# Shaping a nanobody against the ribonuclease P protein

Our target is the ribonuclease P protein component from Enterococcaceae: MKKAYRIKKEKEFQQIIENKQSFANRNFIVYVYESPENTHFRVGLSVGKKVGNAVTRNYVKRLIRTSLYDMKGMIQPNYNIVLIARPQVINLSLEEVKKNIVHVFKLANLMK

Our starting nanobody, numbered sequentially along the chain, is: EVQLVESGGGLVQAGGSLRLSCVASGIITDETILAWYRQPPGNERDWVATIIIDMTLYADSVKGRFTVSRDNAKNTLYLQMNSLEPEDTATYYCWDVEEDIWGQGTLVTVSS

Here is the predicted structure of the unmutated complex.
Amino acid sequence: MKKAYRIKKEKEFQQIIENKQSFANRNFIVYVYESPENTHFRVGLSVGKKVGNAVTRNYVKRLIRTSLYDMKGMIQPNYNIVLIARPQVINLSLEEVKKNIVHVFKLANLMK
Amino acid sequence: EVQLVESGGGLVQAGGSLRLSCVASGIITDETILAWYRQPPGNERDWVATIIIDMTLYADSVKGRFTVSRDNAKNTLYLQMNSLEPEDTATYYCWDVEEDIWGQGTLVTVSS
């Protein structure tokens, strides 16, 4: 995943969350912040400790990043996004992770 | 009517510790977004920390020294403040982000 797509600063996460534009399904919560100047979307990931140990959390982050990479051309460019994995995500395959991200992104009007 | 009530403030020497509490009159869950802000004398409120699910976010100025947590069974948000510095002197507020409800504040004074 390219650095330009990543949101890393916790203050920036907070600013997106305070916008209060949230959408959820069983496996993910997404916060959106419209950023008209973007040439591509930016995304911050959060995988909490209830998902598992550090090895498990890093594995889940990789599944999410792989899914976002595969669909990046289908995602609206003018958004900064915080994507939070709910604990149930541990039970999902890569295909299920991808399907659930597409679903919650459709709810958020993030898909082209 | 939902209310938030902060407590635990007081006078402490630099290098000391305090634990703040914020009790909600309504039910909080893991998905309730709760935040700590502080207002130094004569200044605007500054973000300190946020918790949603088990994701925690911190302002750079407090990271490594402060820990936010909650006990949903007690409807209580906590802020553990260690290695306090005089610049941490402020009135500390808890905030229910989604409901836009603030507590009354608790004063923390850190003496040199």

Every structure here is predicted, and every verdict on binding is computed from those structures rather than measured.

## Round 1: D54R

Against the starting design, our first template, D54R is predicted to leave the nanobody a far poorer binder. In the template, D54 of CDR2 rests against target G48, K49 and K50 and hydrogen-bonds to the backbone of both lysines. With arginine, no reliable bound arrangement emerges. Its side chain cannot accept those hydrogen bonds, and a positive charge beside lysines is probably unwelcome.

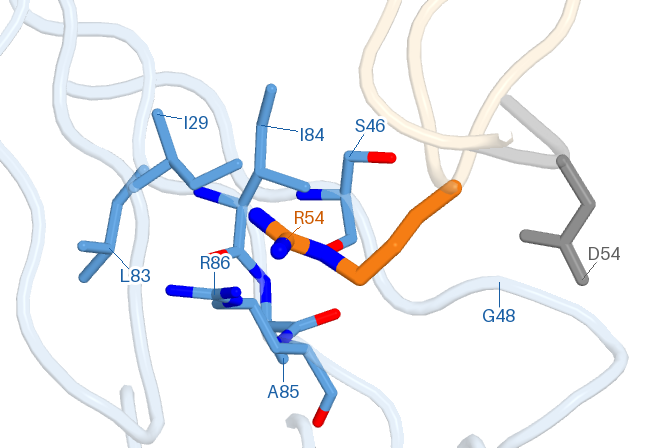
D54R laid onto the template's pose near target S46, G48 and R86, with the old side chain gray, the new one orange and target residues blue. Each close-up shows one of several predicted models, with close polar atoms joined by dashes; the text goes by what most predictions agree on, which may be fewer bonds.

## Round 2: T29D and L57F

The variant with T29D and L57F is predicted to bind much less strongly than the template. T29, in CDR1, has no lasting contact with the target, while L57, in CDR2, lies against target E10 and F13. The variant cannot be placed with confidence, and we cannot separate the added charge from the added bulk.

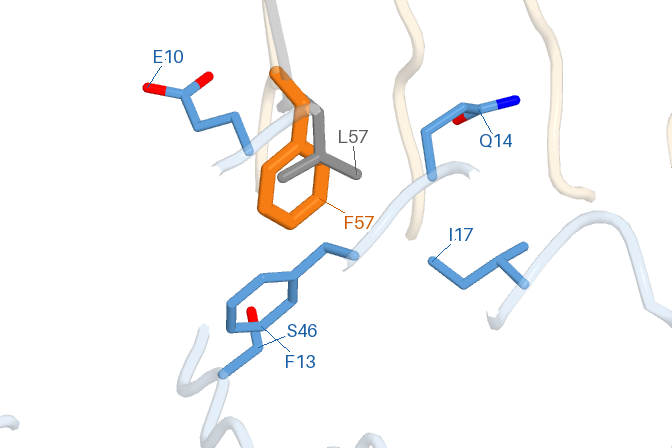
L57F beside target E10, F13, Q14 and I17.

## Round 3: M55Y

With M55Y, predicted recognition of the target is far poorer than in the template. M55 of CDR2 fits against target S46 and I84, whereas the tyrosine variant finds no convincing position. Methionine is slim and flexible, so a rigid ring may not fit the same space.

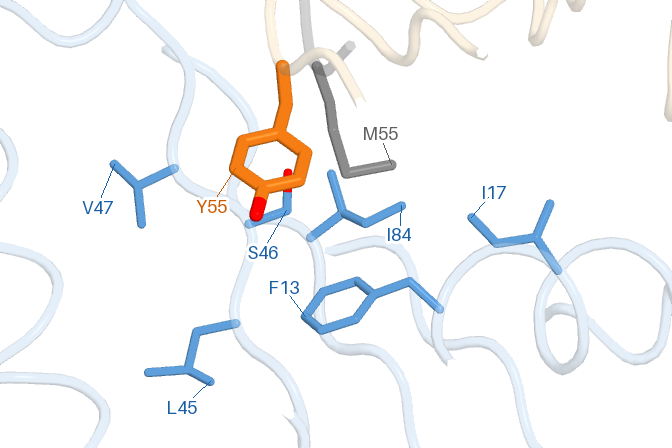
M55Y among target F13, I17, S46 and I84.

## Round 4: I52L

Compared with the template, I52L is predicted to make a better binder. Both side chains at this CDR2 position touch target Y31 and I84. Nearby, binder L57 gains contact with target Q14, and binder M55 loses target I84. Leucine keeps the hydrophobic volume but branches farther from the backbone, which may let the loop settle more comfortably. We carry I52L into the template.

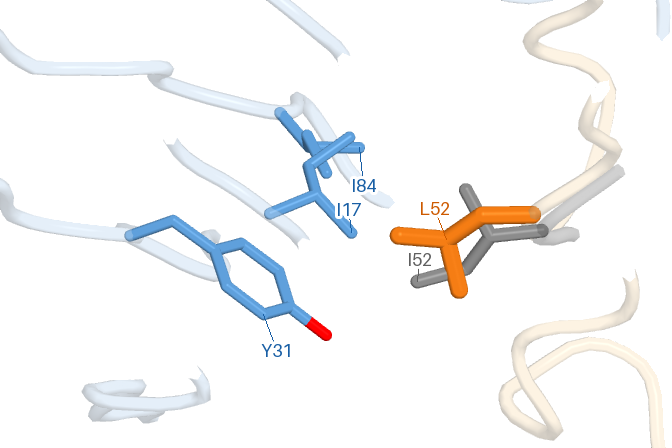
I52L with target I17, Y31 and I84.

## Round 5: I33F

We expect the I33F variant to bind far more weakly than the new template. I33, in CDR1, sits on target I17 and Y31, and with phenylalanine the complex becomes uncertain. Both residues are hydrophobic, so size or shape is the likelier problem.

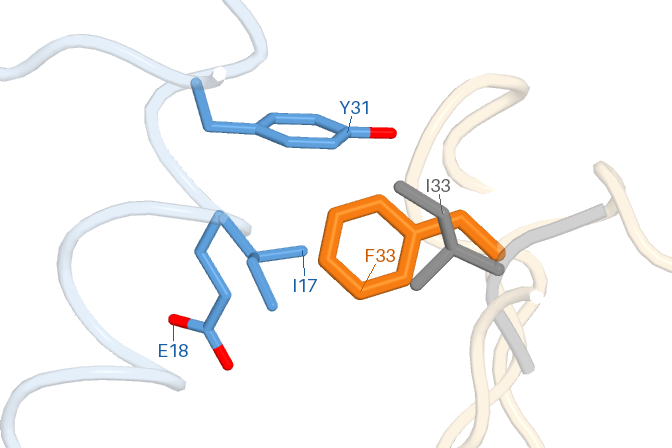
I33F superimposed on the template's pose, near target I17, E18 and Y31.

## Round 6: E31Q and D54G

With E31Q and D54G, computed recognition falls far below the template's. In CDR1, the salt bridge from E31 to target R86 becomes a neutral glutamine's hydrogen bond, and contact with target I29 goes. G54 only grazes target S46, V47 and G48, without aspartate's bonds to the backbone. Other contacts shift too, with binder L52 trading target Y31 for I17. Weakening either polar anchor could explain the loss.

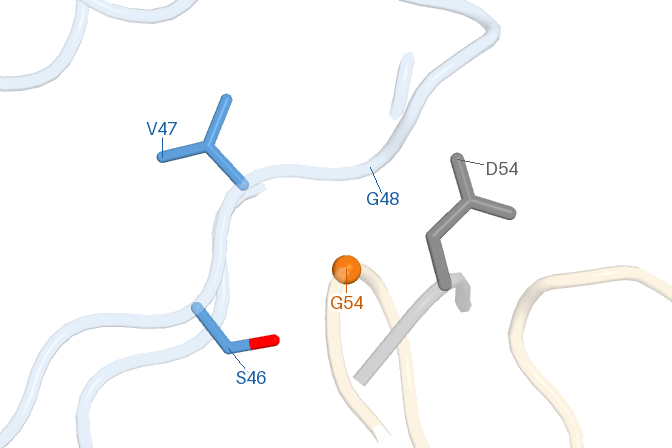
D54G near target S46, V47 and G48, with the template laid onto the variant's pose.

## Round 7: I33L and L57I

Together, I33L and L57I are predicted to give a much poorer binder than the template. I33 normally meets target I17 and Y31, and L57 spans target E10, F13 and Q14. The variant has no dependable placement. Both changes preserve volume, which suggests that branching matters at one position or both.

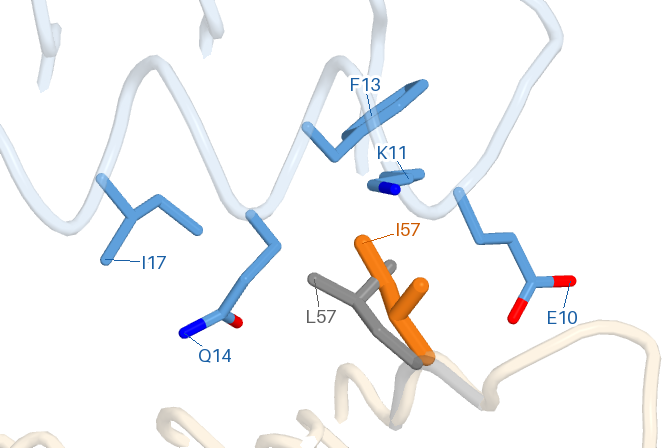
L57I overlaid on the template's pose, beside target E10, F13 and Q14.

## Round 8: D54W

The D54W variant is modelled as binding much less strongly than the template. D54 touches target G48 and bonds to the backbone of K49 and K50; with tryptophan, the binding mode is unresolved. Since tryptophan is neutral, charge repulsion cannot explain both this result and D54R. Losing a small, acidic hydrogen-bond acceptor could.

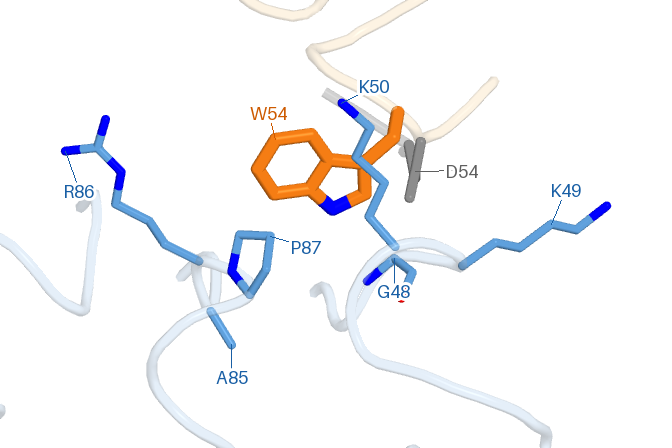
D54W with target G48, K49, K50 and R86.

## Round 9: D30E and D54L

In the variant with D30E and D54L, predicted recognition is far worse than in the template. D30 of CDR1 forms a salt bridge with target K50, whose backbone binder D54 also holds. The new side chains' contacts cannot be trusted. Earlier rounds cast suspicion on losing D54, but the longer acid at position 30 may contribute.

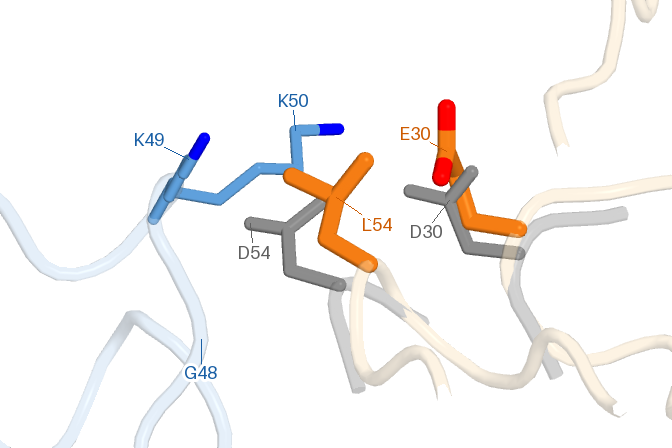
D30E and D54L around target G48, K49 and K50.

## Round 10: I53F

Relative to the template, I53F is predicted to leave a far poorer binder. I53, in CDR2, only brushes target I29 and I84, yet the variant has no clear way to sit on the target. Such light contacts do not explain so large a loss, though the ring might crowd the loop.

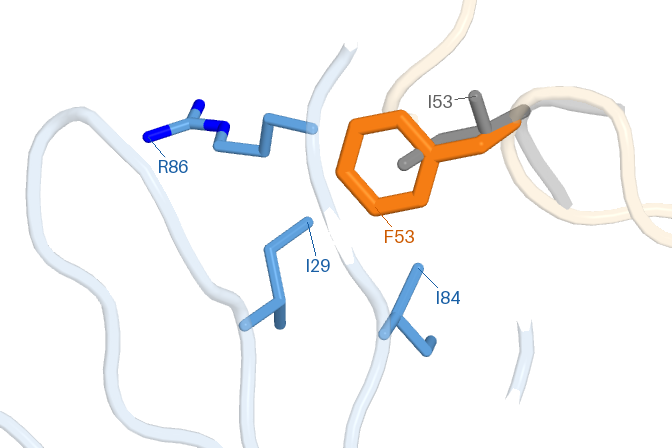
I53F placed on the template's pose, near target I29, I84 and R86.

## Round 11: V97I and E98S

The variant carrying V97I and E98S is predicted to bind more strongly than the template. In CDR3, I97 keeps valine's packing and backbone hydrogen bond with target K20 and also reaches E18. Binder E98 skims target K20, S22 and Y31, while S98 skims only K20. Elsewhere, binder L52 gains target I17, and binder W47 loses a hydrogen bond to target Q14.

Isoleucine's extra carbon may fill out this edge, but removing the glutamate could matter as well. Both changes join the template.

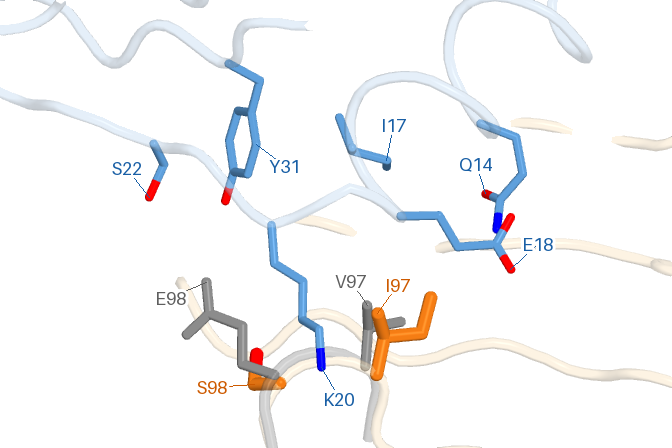
V97I and E98S with target E18, K20, S22 and Y31.

## Round 12: L57F

With L57F alone, modelled recognition is far poorer than in the updated template. The ring keeps leucine's contacts with target E10 and F13 but exchanges Q14 for I17. Meanwhile, binder M55 moves from target I17 to I84, and binder K63 stops packing against target E10. The ring seems to find room at its neighbours' expense.

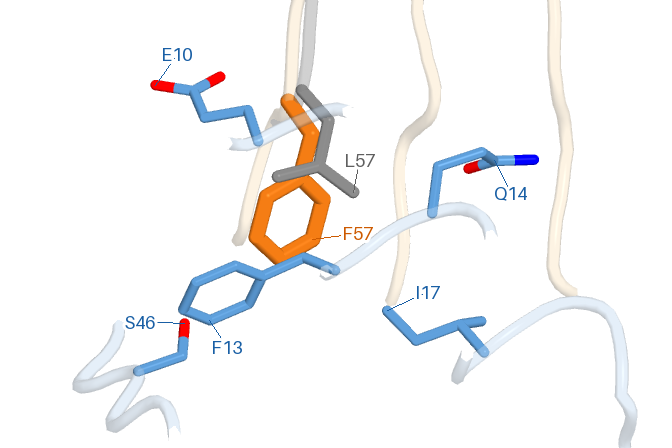
L57F among target E10, F13, Q14 and I17.

## Round 13: L57V

Against the template, L57V is predicted to make a poorer binder, though the drop is milder than with phenylalanine. Valine still touches target E10 and F13 but no longer reaches Q14. With larger and smaller residues both losing ground, leucine appears well matched to this stretch of helix.

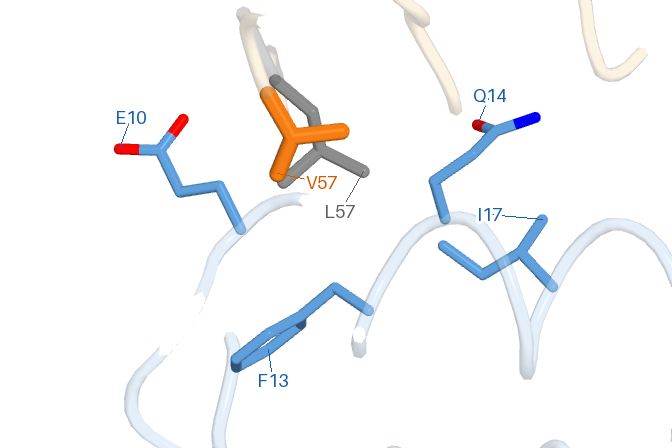
L57V facing target E10, F13 and Q14.

## Round 14: T50N and M55L

We expect the variant with T50N and M55L to bind far less strongly than the template. T50, in CDR2, both touches and hydrogen-bonds to target Q14, and M55 now lies against target I17 and S46. Although one position stays polar and the other hydrophobic, no trustworthy complex results. Geometry may be at fault in either place.

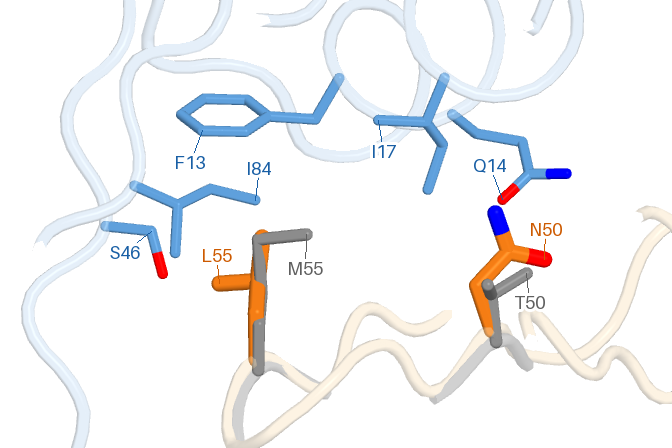
T50N and M55L laid onto the template's pose, near target Q14, I17 and S46.

## Round 15: I33V and L52F

With I33V and L52F, predicted recognition drops far below the template's. Binder I33 and L52 share a patch formed by target I17 and Y31, and the variant's placement is uncertain. Shrinking one residue while enlarging the other apparently fails to preserve their joint fit.

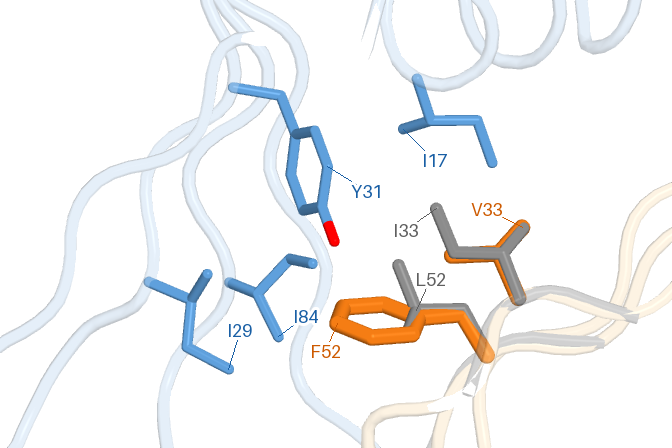
I33V and L52F overlaid on the template's pose, with target I17, Y31 and I84.

## Round 16: W95K and S98T

W95K and S98T together are predicted to give a better binder than the template. In CDR3, W95 leans on target E18, whereas K95 has no persistent partner on the target. T98, like serine, only grazes target K20. The contacts do not explain the gain: lysine might suit the nearby acid, but we see no salt bridge. We carry both changes forward.

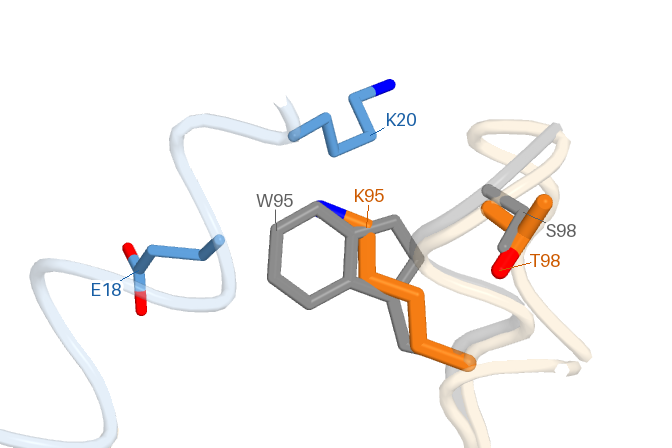
W95K and S98T near target E18 and K20.

## Round 17: L52Q and L57I

The variant with L52Q and L57I is computed to bind much more weakly than this template. L52 nestles against target I17, Y31 and I84, and L57 against E10, F13 and Q14. No credible arrangement emerges for the variant. A polar amide probably suits the hydrophobic patch poorly, but L57I also features in an earlier loss, so neither takes sole blame.

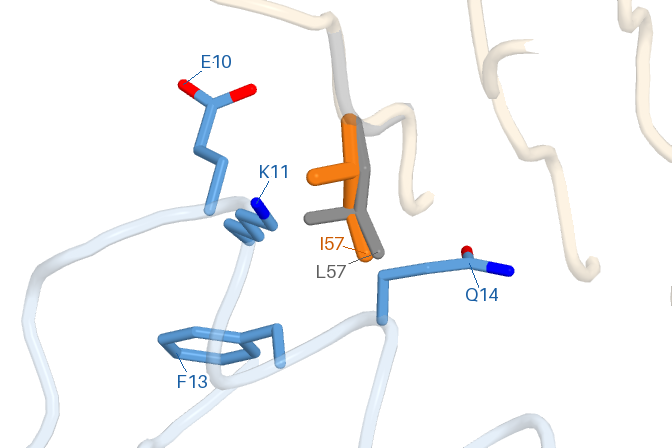
L57I superimposed on the template's pose, beside target E10, K11, F13 and Q14.

## Round 18: L57F and T98M

With L57F and T98M, predicted recognition is much poorer than in the template. F57 again swaps target Q14 for I17, while binder L52 and M55 both lose I17. M98 packs against target K20, which threonine only brushes, but binder I97 stops doing so. New contacts, from binder D54 to target K50 and from M55 to target G48 and I84, evidently do not compensate. The pattern resembles L57F alone, leaving the effect of T98M open.

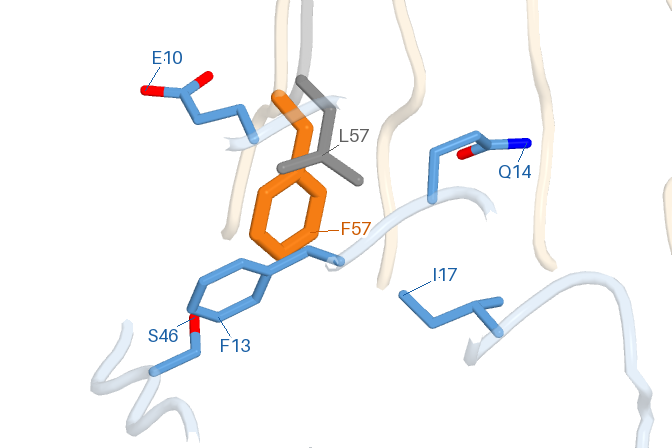
L57F with target E10, F13, Q14 and I17.

## What this target wants

The best design carries I52L, W95K, V97I and E98T, and is predicted to bind far better than the start, with a confidently modelled interface.

Its sequence is: EVQLVESGGGLVQAGGSLRLSCVASGIITDETILAWYRQPPGNERDWVATILIDMTLYADSVKGRFTVSRDNAKNTLYLQMNSLEPEDTATYYCKDITEDIWGQGTLVTVSS

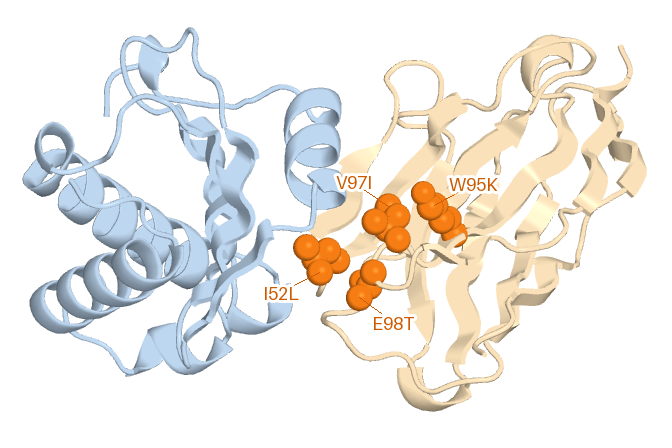
The whole final complex, with the target pale blue, the binder pale orange and side chains that differ from the start as orange spheres.

The predictions favor a centre of medium-sized, nonaromatic hydrophobic residues. Binder I33, L52 and I53 together cover target I17, Y31 and I84. Flexible M55 meets target F13, I17 and S46, and L57 spans target E10, F13 and Q14. Shape matters here, and I52L is the only gain we can assign to a single change.

Around that centre, the favored design offers acids to the target's basic residues: D30 to K50, E31 to R86, and D54 to the backbone of K49 and K50. Binder W47 and T50 hydrogen-bond to target Q14, while binder K63 and the backbone of Y58 hold target E10. In CDR3, I97 lies against target E18 and K20; this loop accepts change, although its gains come only in pairs.

Finally, the predictions favor avoiding aromatic rings at binder positions 33, 53, 55 and 57, keeping leucine's reach at 57, and leaving the aspartate at 54 in place.